A tryptophan sits on a strand of the target, a KTSC domain-containing protein from the Bacteroidota/Chlorobiota group. The site around it includes the loop that follows, a helix bearing phenylalanines and charged residues, and an arginine-rich loop.

Target sequence: MLKKKNDYSVIVYFEDGTSPKKWMFVHKLNGFKMFLNKEHPTWQYMNVYNRRTRAFMRQFKRDSFIPPFIQE

Starting minibinder, 91 residues: MSKKEELEEVDKNLDESILEDAYYFIQGKFGEYIEENGLEDMSDDEQDKAFDKFFKKAIKKLRKKKKENPDLGLIESLHLAFSGNWIKDFN

The predicted pose of the binder on its target:
Amino acid sequence: MLKKKNDYSVIVYFEDGTSPKKWMFVHKLNGFKMFLNKEHPTWQYMNVYNRRTRAFMRQFKRDSFIPPFIQE
Amino acid sequence: MSKKEELEEVDKNLDESILEDAYYFIQGKFGEYIEENGLEDMSDDEQDKAFDKFFKKAIKKLRKKKKENPDLGLIESLHLAFSGNWIKDFN
Repeated sequence: MLKKKNDYSVIVYFEDGTSPKKWMFVHKLNGFKMFLNKEHPTWQYMNVYNRRTRAFMRQFKRDSFIPPFIQE
Repeated sequence: MSKKEELEEVDKNLDESILEDAYYFIQGKFGEYIEENGLEDMSDDEQDKAFDKFFKKAIKKLRKKKKENPDLGLIESLHLAFSGNWIKDFN
């Protein structure tokens, strides 16, 4: 397994009462933001977890700078 | 490095950039596939293997759609690649 591969899971929250959605497999957070902007444009913020340990890592809002990876 | 080698390196880098942009779209679609098919119980290693298969098939479809429709943008080509029934049959 390559040590550069980032393994996140993400719960995305929406502004319009839509139920939160979970993505179990996210590698690049800034690419994931682009996906959300295009395919789920009402998203407000996401909570990011280490995919393997399930530990909460960070929250990002729609207008936040989102790096490709979270450094630990 | 010859001019031919420089042009091949530039062409490779453009292909890598297109694959990078496609990667996050396919990543998001894989997450939806997992949820829609109730596959959340897969181990992390099983998810890694499944994503690798999913990504490879998605890229093959994307390249086919871009070849058939060279003027389409990347996102439009991705939507075409995912419009078929192959995800229904994907295991």

None of these binders has been made or tested, so all structures and binding effects are predictions. At the start, binder helix 2 lies across target Trp23 and its neighbours, helix 3 faces the arginines, and helix 4 reaches the target helix. Each round modifies the baseline, the best design so far, and its changes carry forward only if the variant ranks better.

## Round 1: F25M, Q27N, E35N

On binder helix 2, Phe25 rests against target Glu39, Gln27 touches target Val26 and hydrogen-bonds to the His27 and Lys28 backbone, and Glu35 grazes target Lys22. The variant ranks about the same. Met25 meets target Met34, Phe35 and Lys38, and both asparagines bond to target backbone, but binder Asp48 loses its salt bridge to target Arg52. Gains and losses may cancel.

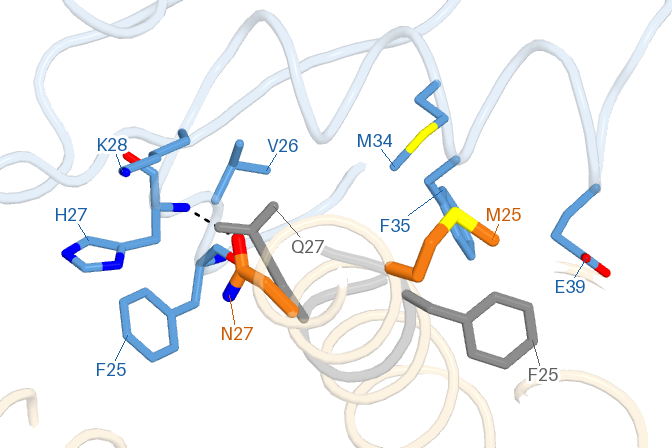
Q27N and F25M, with old side chains gray, new ones orange, and target residues including Phe25, His27 and Phe35 blue. The close-ups each come from a single predicted structure, whose polar contacts are dashed; the text counts only contacts that most of the models share.

## Round 2: Y23R, E32R, E35N

Binder Tyr23 hydrogen-bonds to target His27, Glu32 touches target Trp23 and bonds to His40, and Glu35 skims target Lys22. This combination ranks worse. It has no reliable pose, so contacts cannot explain the result, though added arginines may suit this already basic surface poorly.

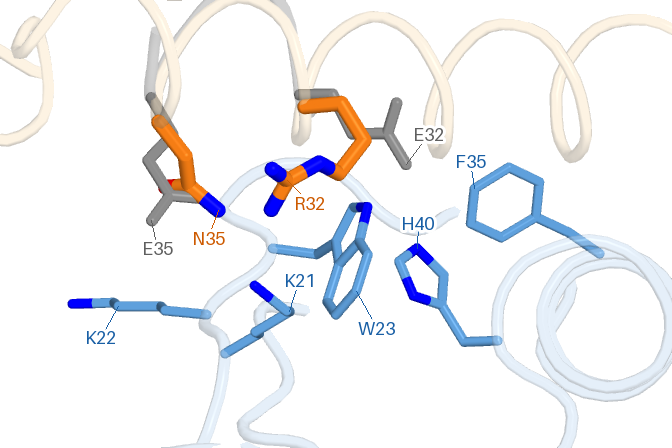
E32R and E35N near target Lys22, Trp23 and His40.

## Round 3: G28A, E40Y

The backbone of binder Gly28 bonds to target Trp23, while loop residue Glu40 brushes target Met24. The modelled interaction gets weaker, and the binder's placement becomes uncertain. A methyl group at position 28 might crowd the target strand, but its effect cannot be separated from the tyrosine's.

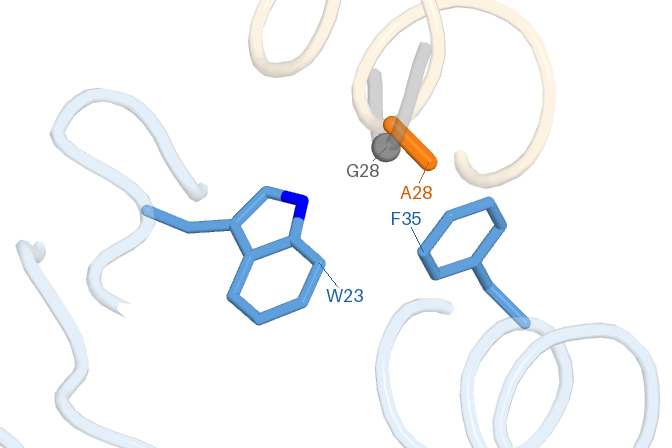
G28A beside target Trp23 and Phe35, with the variant laid onto the earlier pose.

## Round 4: I75W

Ile75, on binder helix 4, leans on target Lys38. With tryptophan there, the design ranks better and becomes the baseline. Trp75 spans target Met34, Lys38 and Glu39, so the larger ring probably helps by covering more of the target helix in this pose.

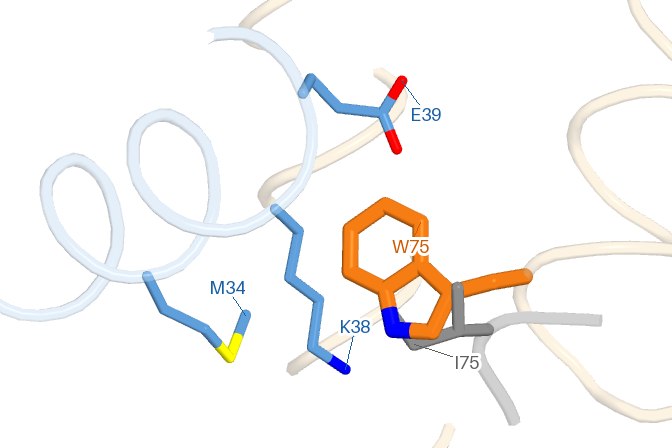
I75W with target Met34, Lys38 and Glu39.

## Round 5: Y24L, F51K

Binder Tyr24 lies against target Lys28, Gly31 and Met34, and Phe51, on helix 3, against target Phe25. The ranking hardly moves. In a shifted pose, Leu24 reaches target Phe32 and Phe35, and Lys51 still touches target Phe25. Lost hydrogen bonds from binder Gln27 and Gly28 may offset the new packing.

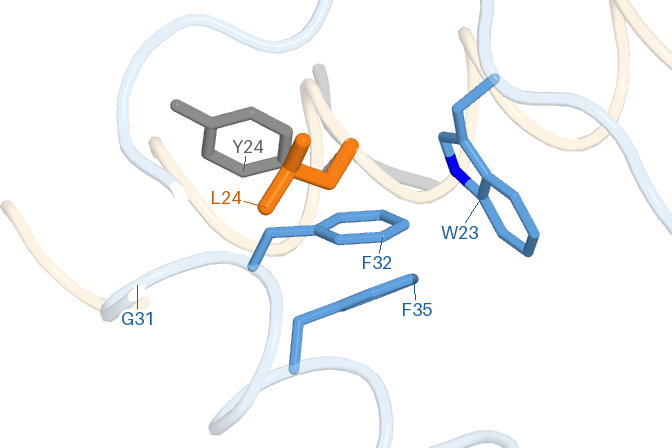
Y24L near target Trp23, Phe32 and Phe35, with the old binder laid onto the new pose.

## Round 6: D44A, Q47N, F55A

On binder helix 3, Asp44 forms salt bridges with target Arg51 and Arg52, Gln47 bonds to that same Arg51, and Phe55 has no lasting target contact. The result ranks worse. Ala44 and Asn47 still reach the arginine loop, but position 44 loses its charge pairing. That loss could matter, as could removing a large ring that may support the binder's fold.

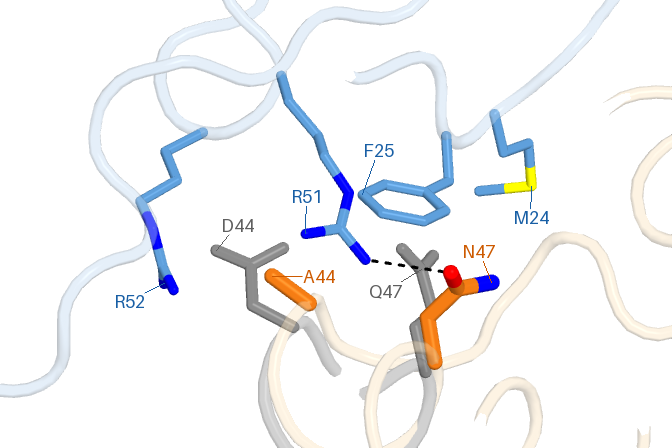
D44A and Q47N facing target Arg51 and Arg52.

## Round 7: D21I, Q27D

Binder Asp21 touches target Met34, while Gln27 contacts target Phe25 and Val26 and bonds to the His27 backbone. The modelled interaction gets stronger, and both changes enter the baseline. The pose shifts, placing Ile21 against target Phe35 and Lys38. Asp27 nestles by target Trp23 and bonds to the target backbone at Met24 and Phe25. A short carboxylate is a good acceptor for backbone NH groups and may anchor this arrangement, although this round does not separate the changes.

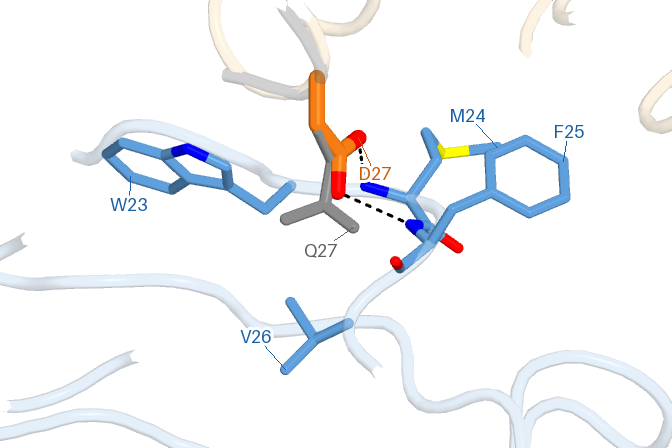
Q27D with target Trp23, Met24 and Phe25, the old binder laid onto the new pose.

## Round 8: S17M, F25I, D27Q

Binder Ser17 has no regular partner, binder Phe25 touches target Glu39, and Asp27 holds the target's Met24 and Phe25 backbone. The variant ranks far worse. Gln27 returns to target Val26 and His27, Ile25 meets target Lys38, and Met17 stays unengaged. As the pose moves, binder Tyr23 and Tyr24 lose hydrogen bonds. Removing the aspartate is a plausible cause, though not an isolated one.

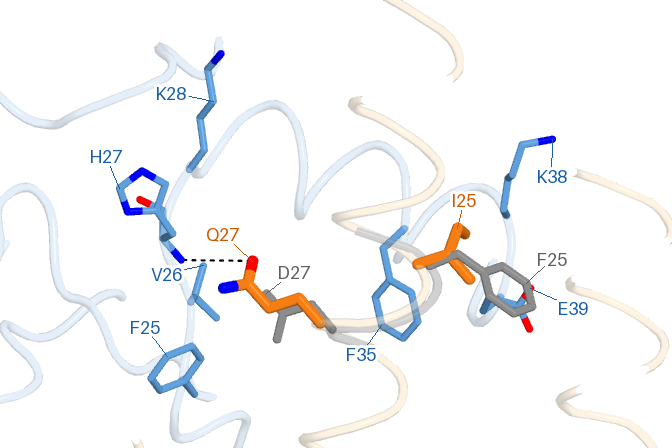
D27Q and F25I near target Val26, His27 and Lys38, with the old binder laid onto the new pose.

## Round 9: D27S, D41L

Binder Asp27 bonds to the target loop's backbone, whereas Asp41, in a binder loop, makes no consistent contact. Here the modelled interaction weakens. Ser27 only grazes target Trp23, Met24 and Phe25, and Leu41 finds no partner. Serine is probably too short to replace the aspartate's hydrogen bonds.

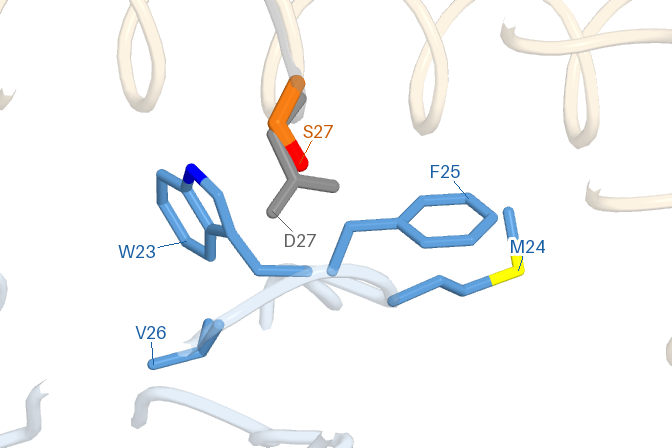
D27S beside target Trp23, Met24 and Phe25.

## Round 10: F30G, E32W

Binder Phe30 covers target Met24 and Phe25, and Glu32 pairs with target Lys21. Replacing both makes the design rank far worse. Neither new residue keeps hold of the target. Losing a hydrophobic patch and a salt bridge together likely explains the drop, and glycine may also loosen helix 2.

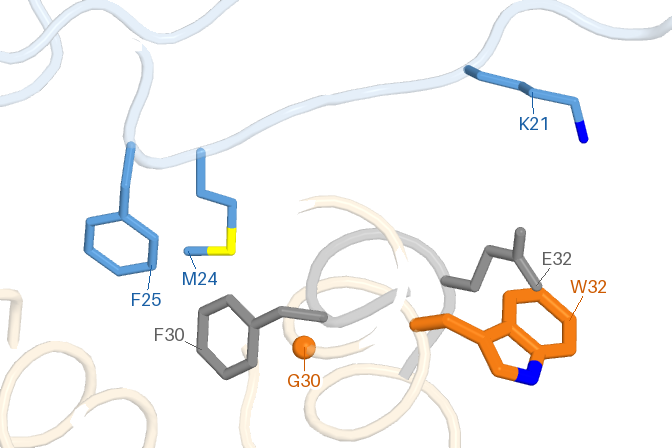
F30G and E32W with target Lys21, Met24 and Phe25.

## Round 11: I21D

Binder Ile21 sits against target Phe35 and Lys38. Restoring aspartate ranks better and sets a new baseline. Asp21 keeps the Phe35 contact and forms a salt bridge with Lys38, which also gains a hydrogen bond from binder Ser17. Charge pairing appears to suit this lysine more than hydrophobic contact alone. The design now differs from that of round 4 only by Q27D, which isolates that change as beneficial.

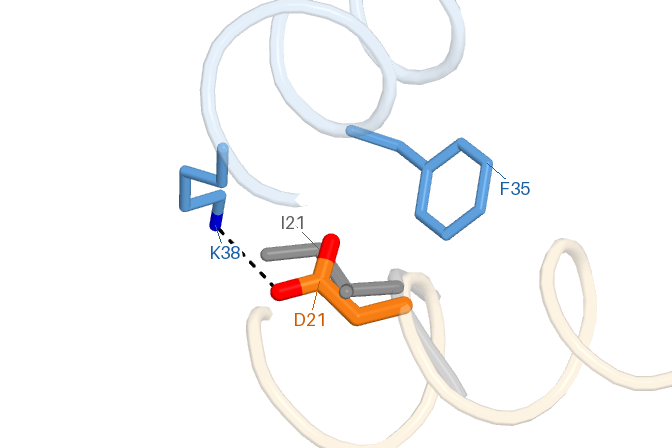
I21D next to target Phe35 and Lys38.

## Round 12: D27M

Binder Asp27 lies against target Trp23 and Phe25 and bonds to the loop backbone. With methionine, the modelled interaction gets much weaker. Met27 touches target Val26, His27 and Phe32 in a shifted pose, and binder Asp21 leaves target Phe35. Hydrophobic contact apparently cannot substitute for the backbone hydrogen bonds.

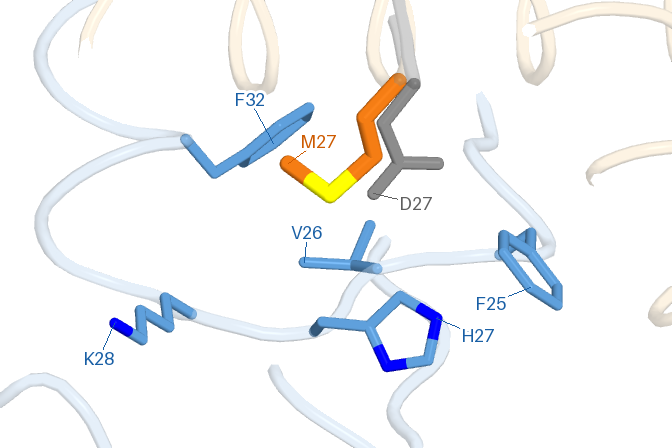
D27M near target Val26, His27 and Phe32, with the old binder laid onto the new pose.

## Round 13: L74I

Leu74, on binder helix 4, has no persistent contact with the target. The variant ranks far worse. Ile74 has none either, yet the pose shifts and binder Ser17, Glu20 and Asp21 lose contacts with the target helix. No target contact at position 74 explains this; the beta-branched side chain may disturb the binder's internal packing.

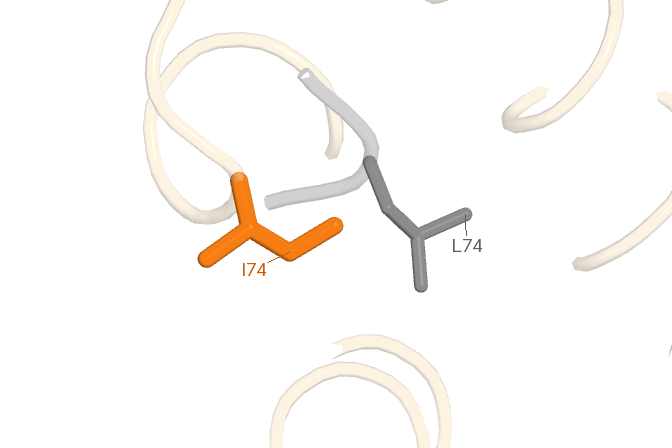
L74I, with the old binder laid onto the new pose and no target residue near enough to draw.

## Round 14: G28L, F51L, W75N

Binder Gly28 bonds through its backbone to target Lys21, Phe51 touches target Phe25, and Trp75 meets target Glu39. A much weaker modelled interaction follows. Leu28 presses on target Lys21 and Trp23 without that bond, Leu51 retains its partner, and Asn75 disengages. Binder Asp21 also ends up near the like-charged target Glu39. Bulk at position 28 may displace helix 2, but any of the changes could contribute.

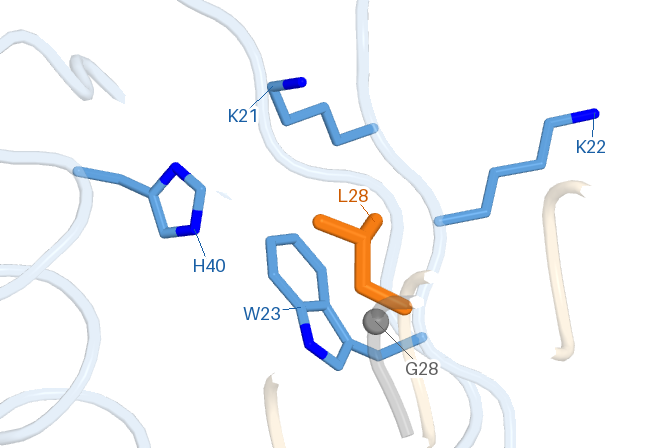
G28L beside target Lys21, Lys22 and Trp23.

## Round 15: H79K

His79, on binder helix 4, hydrogen-bonds to target Glu39. Lysine leaves the ranking essentially unchanged, so histidine stays. Lys79 forms a salt bridge with the same glutamate, while binder Phe25 loses touch with it. Either polar partner seems adequate here.

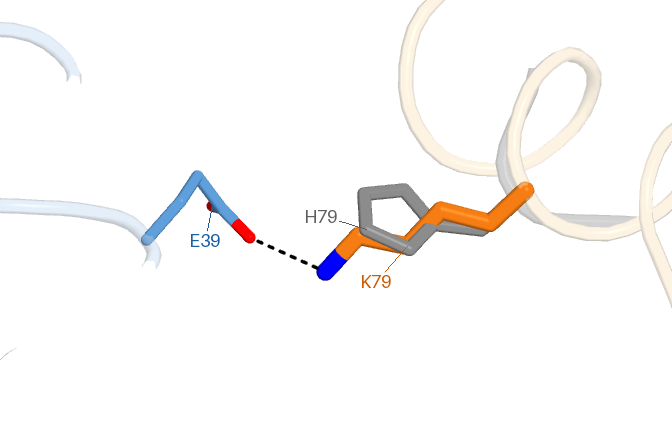
H79K facing target Glu39.

## Round 16: E40Q, Q47M

The backbone of binder Glu40 bonds to target Arg54, and Gln47 touches target Met24 and bonds to Arg51. The design ranks about level with the baseline. Gln40 only brushes Arg54, while Met47 lies against target Met24 and Phe25. Extra hydrophobic contact may compensate for the missing hydrogen bonds.

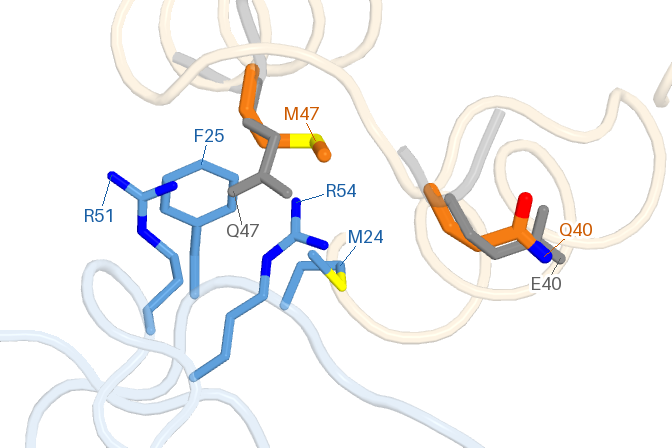
Q47M and E40Q with target Met24, Phe25, Arg51 and Arg54.

## Round 17: Y24I, G31Q, E40Q

Binder Tyr24 fits among target Val26, Phe32 and Phe35 and bonds to the Lys28 backbone. Binder Gly31 skims target Lys22, and Glu40 bonds to target Arg54. This set ranks far worse. Ile24 keeps both phenylalanines but loses Val26 and the Lys28 bond, Gln31 contacts target Lys22 through Met24, and Gln40 lets go. Since E40Q is tolerated in round 16, the lost tyrosine or crowding at position 31 is the likelier cause.

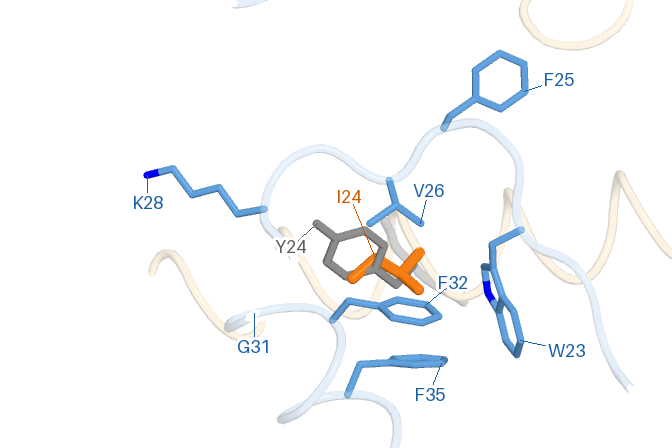
Y24I among target Trp23, Val26, Lys28, Phe32 and Phe35.

## Round 18: G28H

Binder Gly28 makes a backbone hydrogen bond to target Lys21. Histidine weakens the modelled interaction. His28 rests on target Lys21 and Trp23 without that bond, and binder Tyr24 loses its bond to target Lys28. The resemblance to round 14 suggests that a side chain here keeps helix 2 from seating closely.

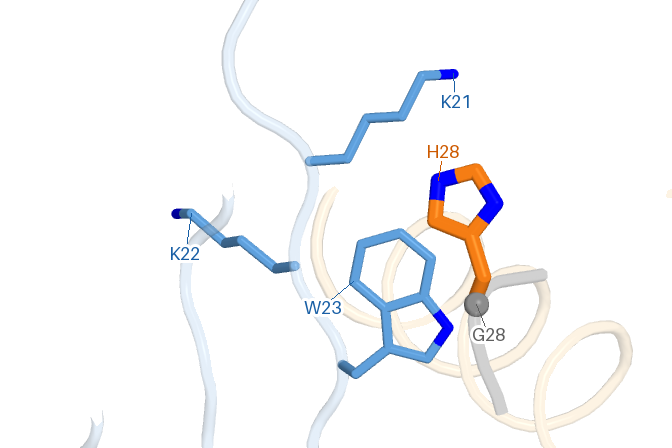
G28H against target Lys21, Lys22 and Trp23.

## Round 19: D44L, Q47E, W75I

Binder Asp44 pairs with target Arg51 and Arg52, Gln47 touches target Met24 and bonds to Arg51, and Trp75 contacts target Glu39. The variant ranks better, and all three changes are kept. Leu44 lies along Arg51 and Arg52, Glu47 forms salt bridges with target Arg51 and Arg54, and Ile75 scarcely reaches Glu39. Unlike in round 6, the charge removed at position 44 reappears at 47, which may free 44 for hydrophobic packing. No single change can be credited.

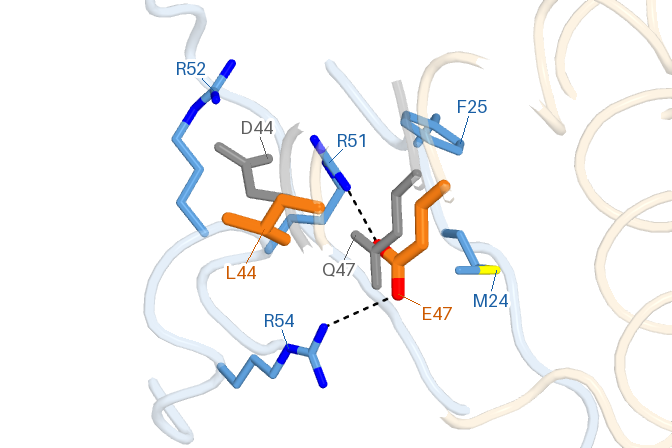
Q47E and D44L with target Met24, Arg51, Arg52 and Arg54.

## What the target wants

The best design comes from round 19. It carries Q27D, D44L and Q47E relative to the start, ranks far better than that design, and has a confidently predicted interface.

Final sequence: MSKKEELEEVDKNLDESILEDAYYFIDGKFGEYIEENGLEDMSLDEEDKAFDKFFKKAIKKLRKKKKENPDLGLIESLHLAFSGNWIKDFN

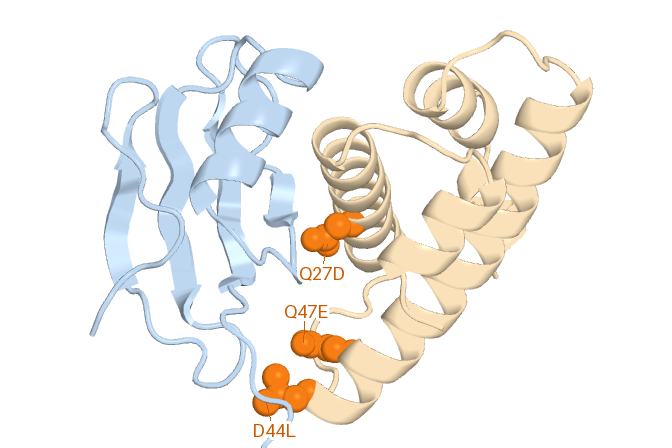
The final complex, with the target pale blue, the binder pale orange, and side chains that differ from the start as orange spheres.

The predictions favor a binder whose helix 2 lies close along the target's Trp23 strand and the following loop. The clearest preference is aspartate at binder position 27, bonding to the backbone of target Met24 and Phe25. Aromatic binder residues surround it: Tyr23, Phe30 and Phe51 gather around target Phe25, while Tyr24 reaches target Phe32 and Phe35. Their individual importance is less certain, because they change only in combinations.

Around that centre, the models favor acidic side chains opposite the target's basic ones: binder Asp21 with target Lys38, Glu32 with target Lys21, and Glu47 and Asp48 with the arginine loop, flanked by Leu44. Binder position 79 accepts histidine or lysine opposite target Glu39. Tryptophan at 75 helps in the early pose, but the best design does without it.

The predictions argue against replacing binder Asp27, adding a side chain at Gly28, stripping Phe30 and Glu32 together, or swapping Leu74 for isoleucine, even though that residue lies outside the interface.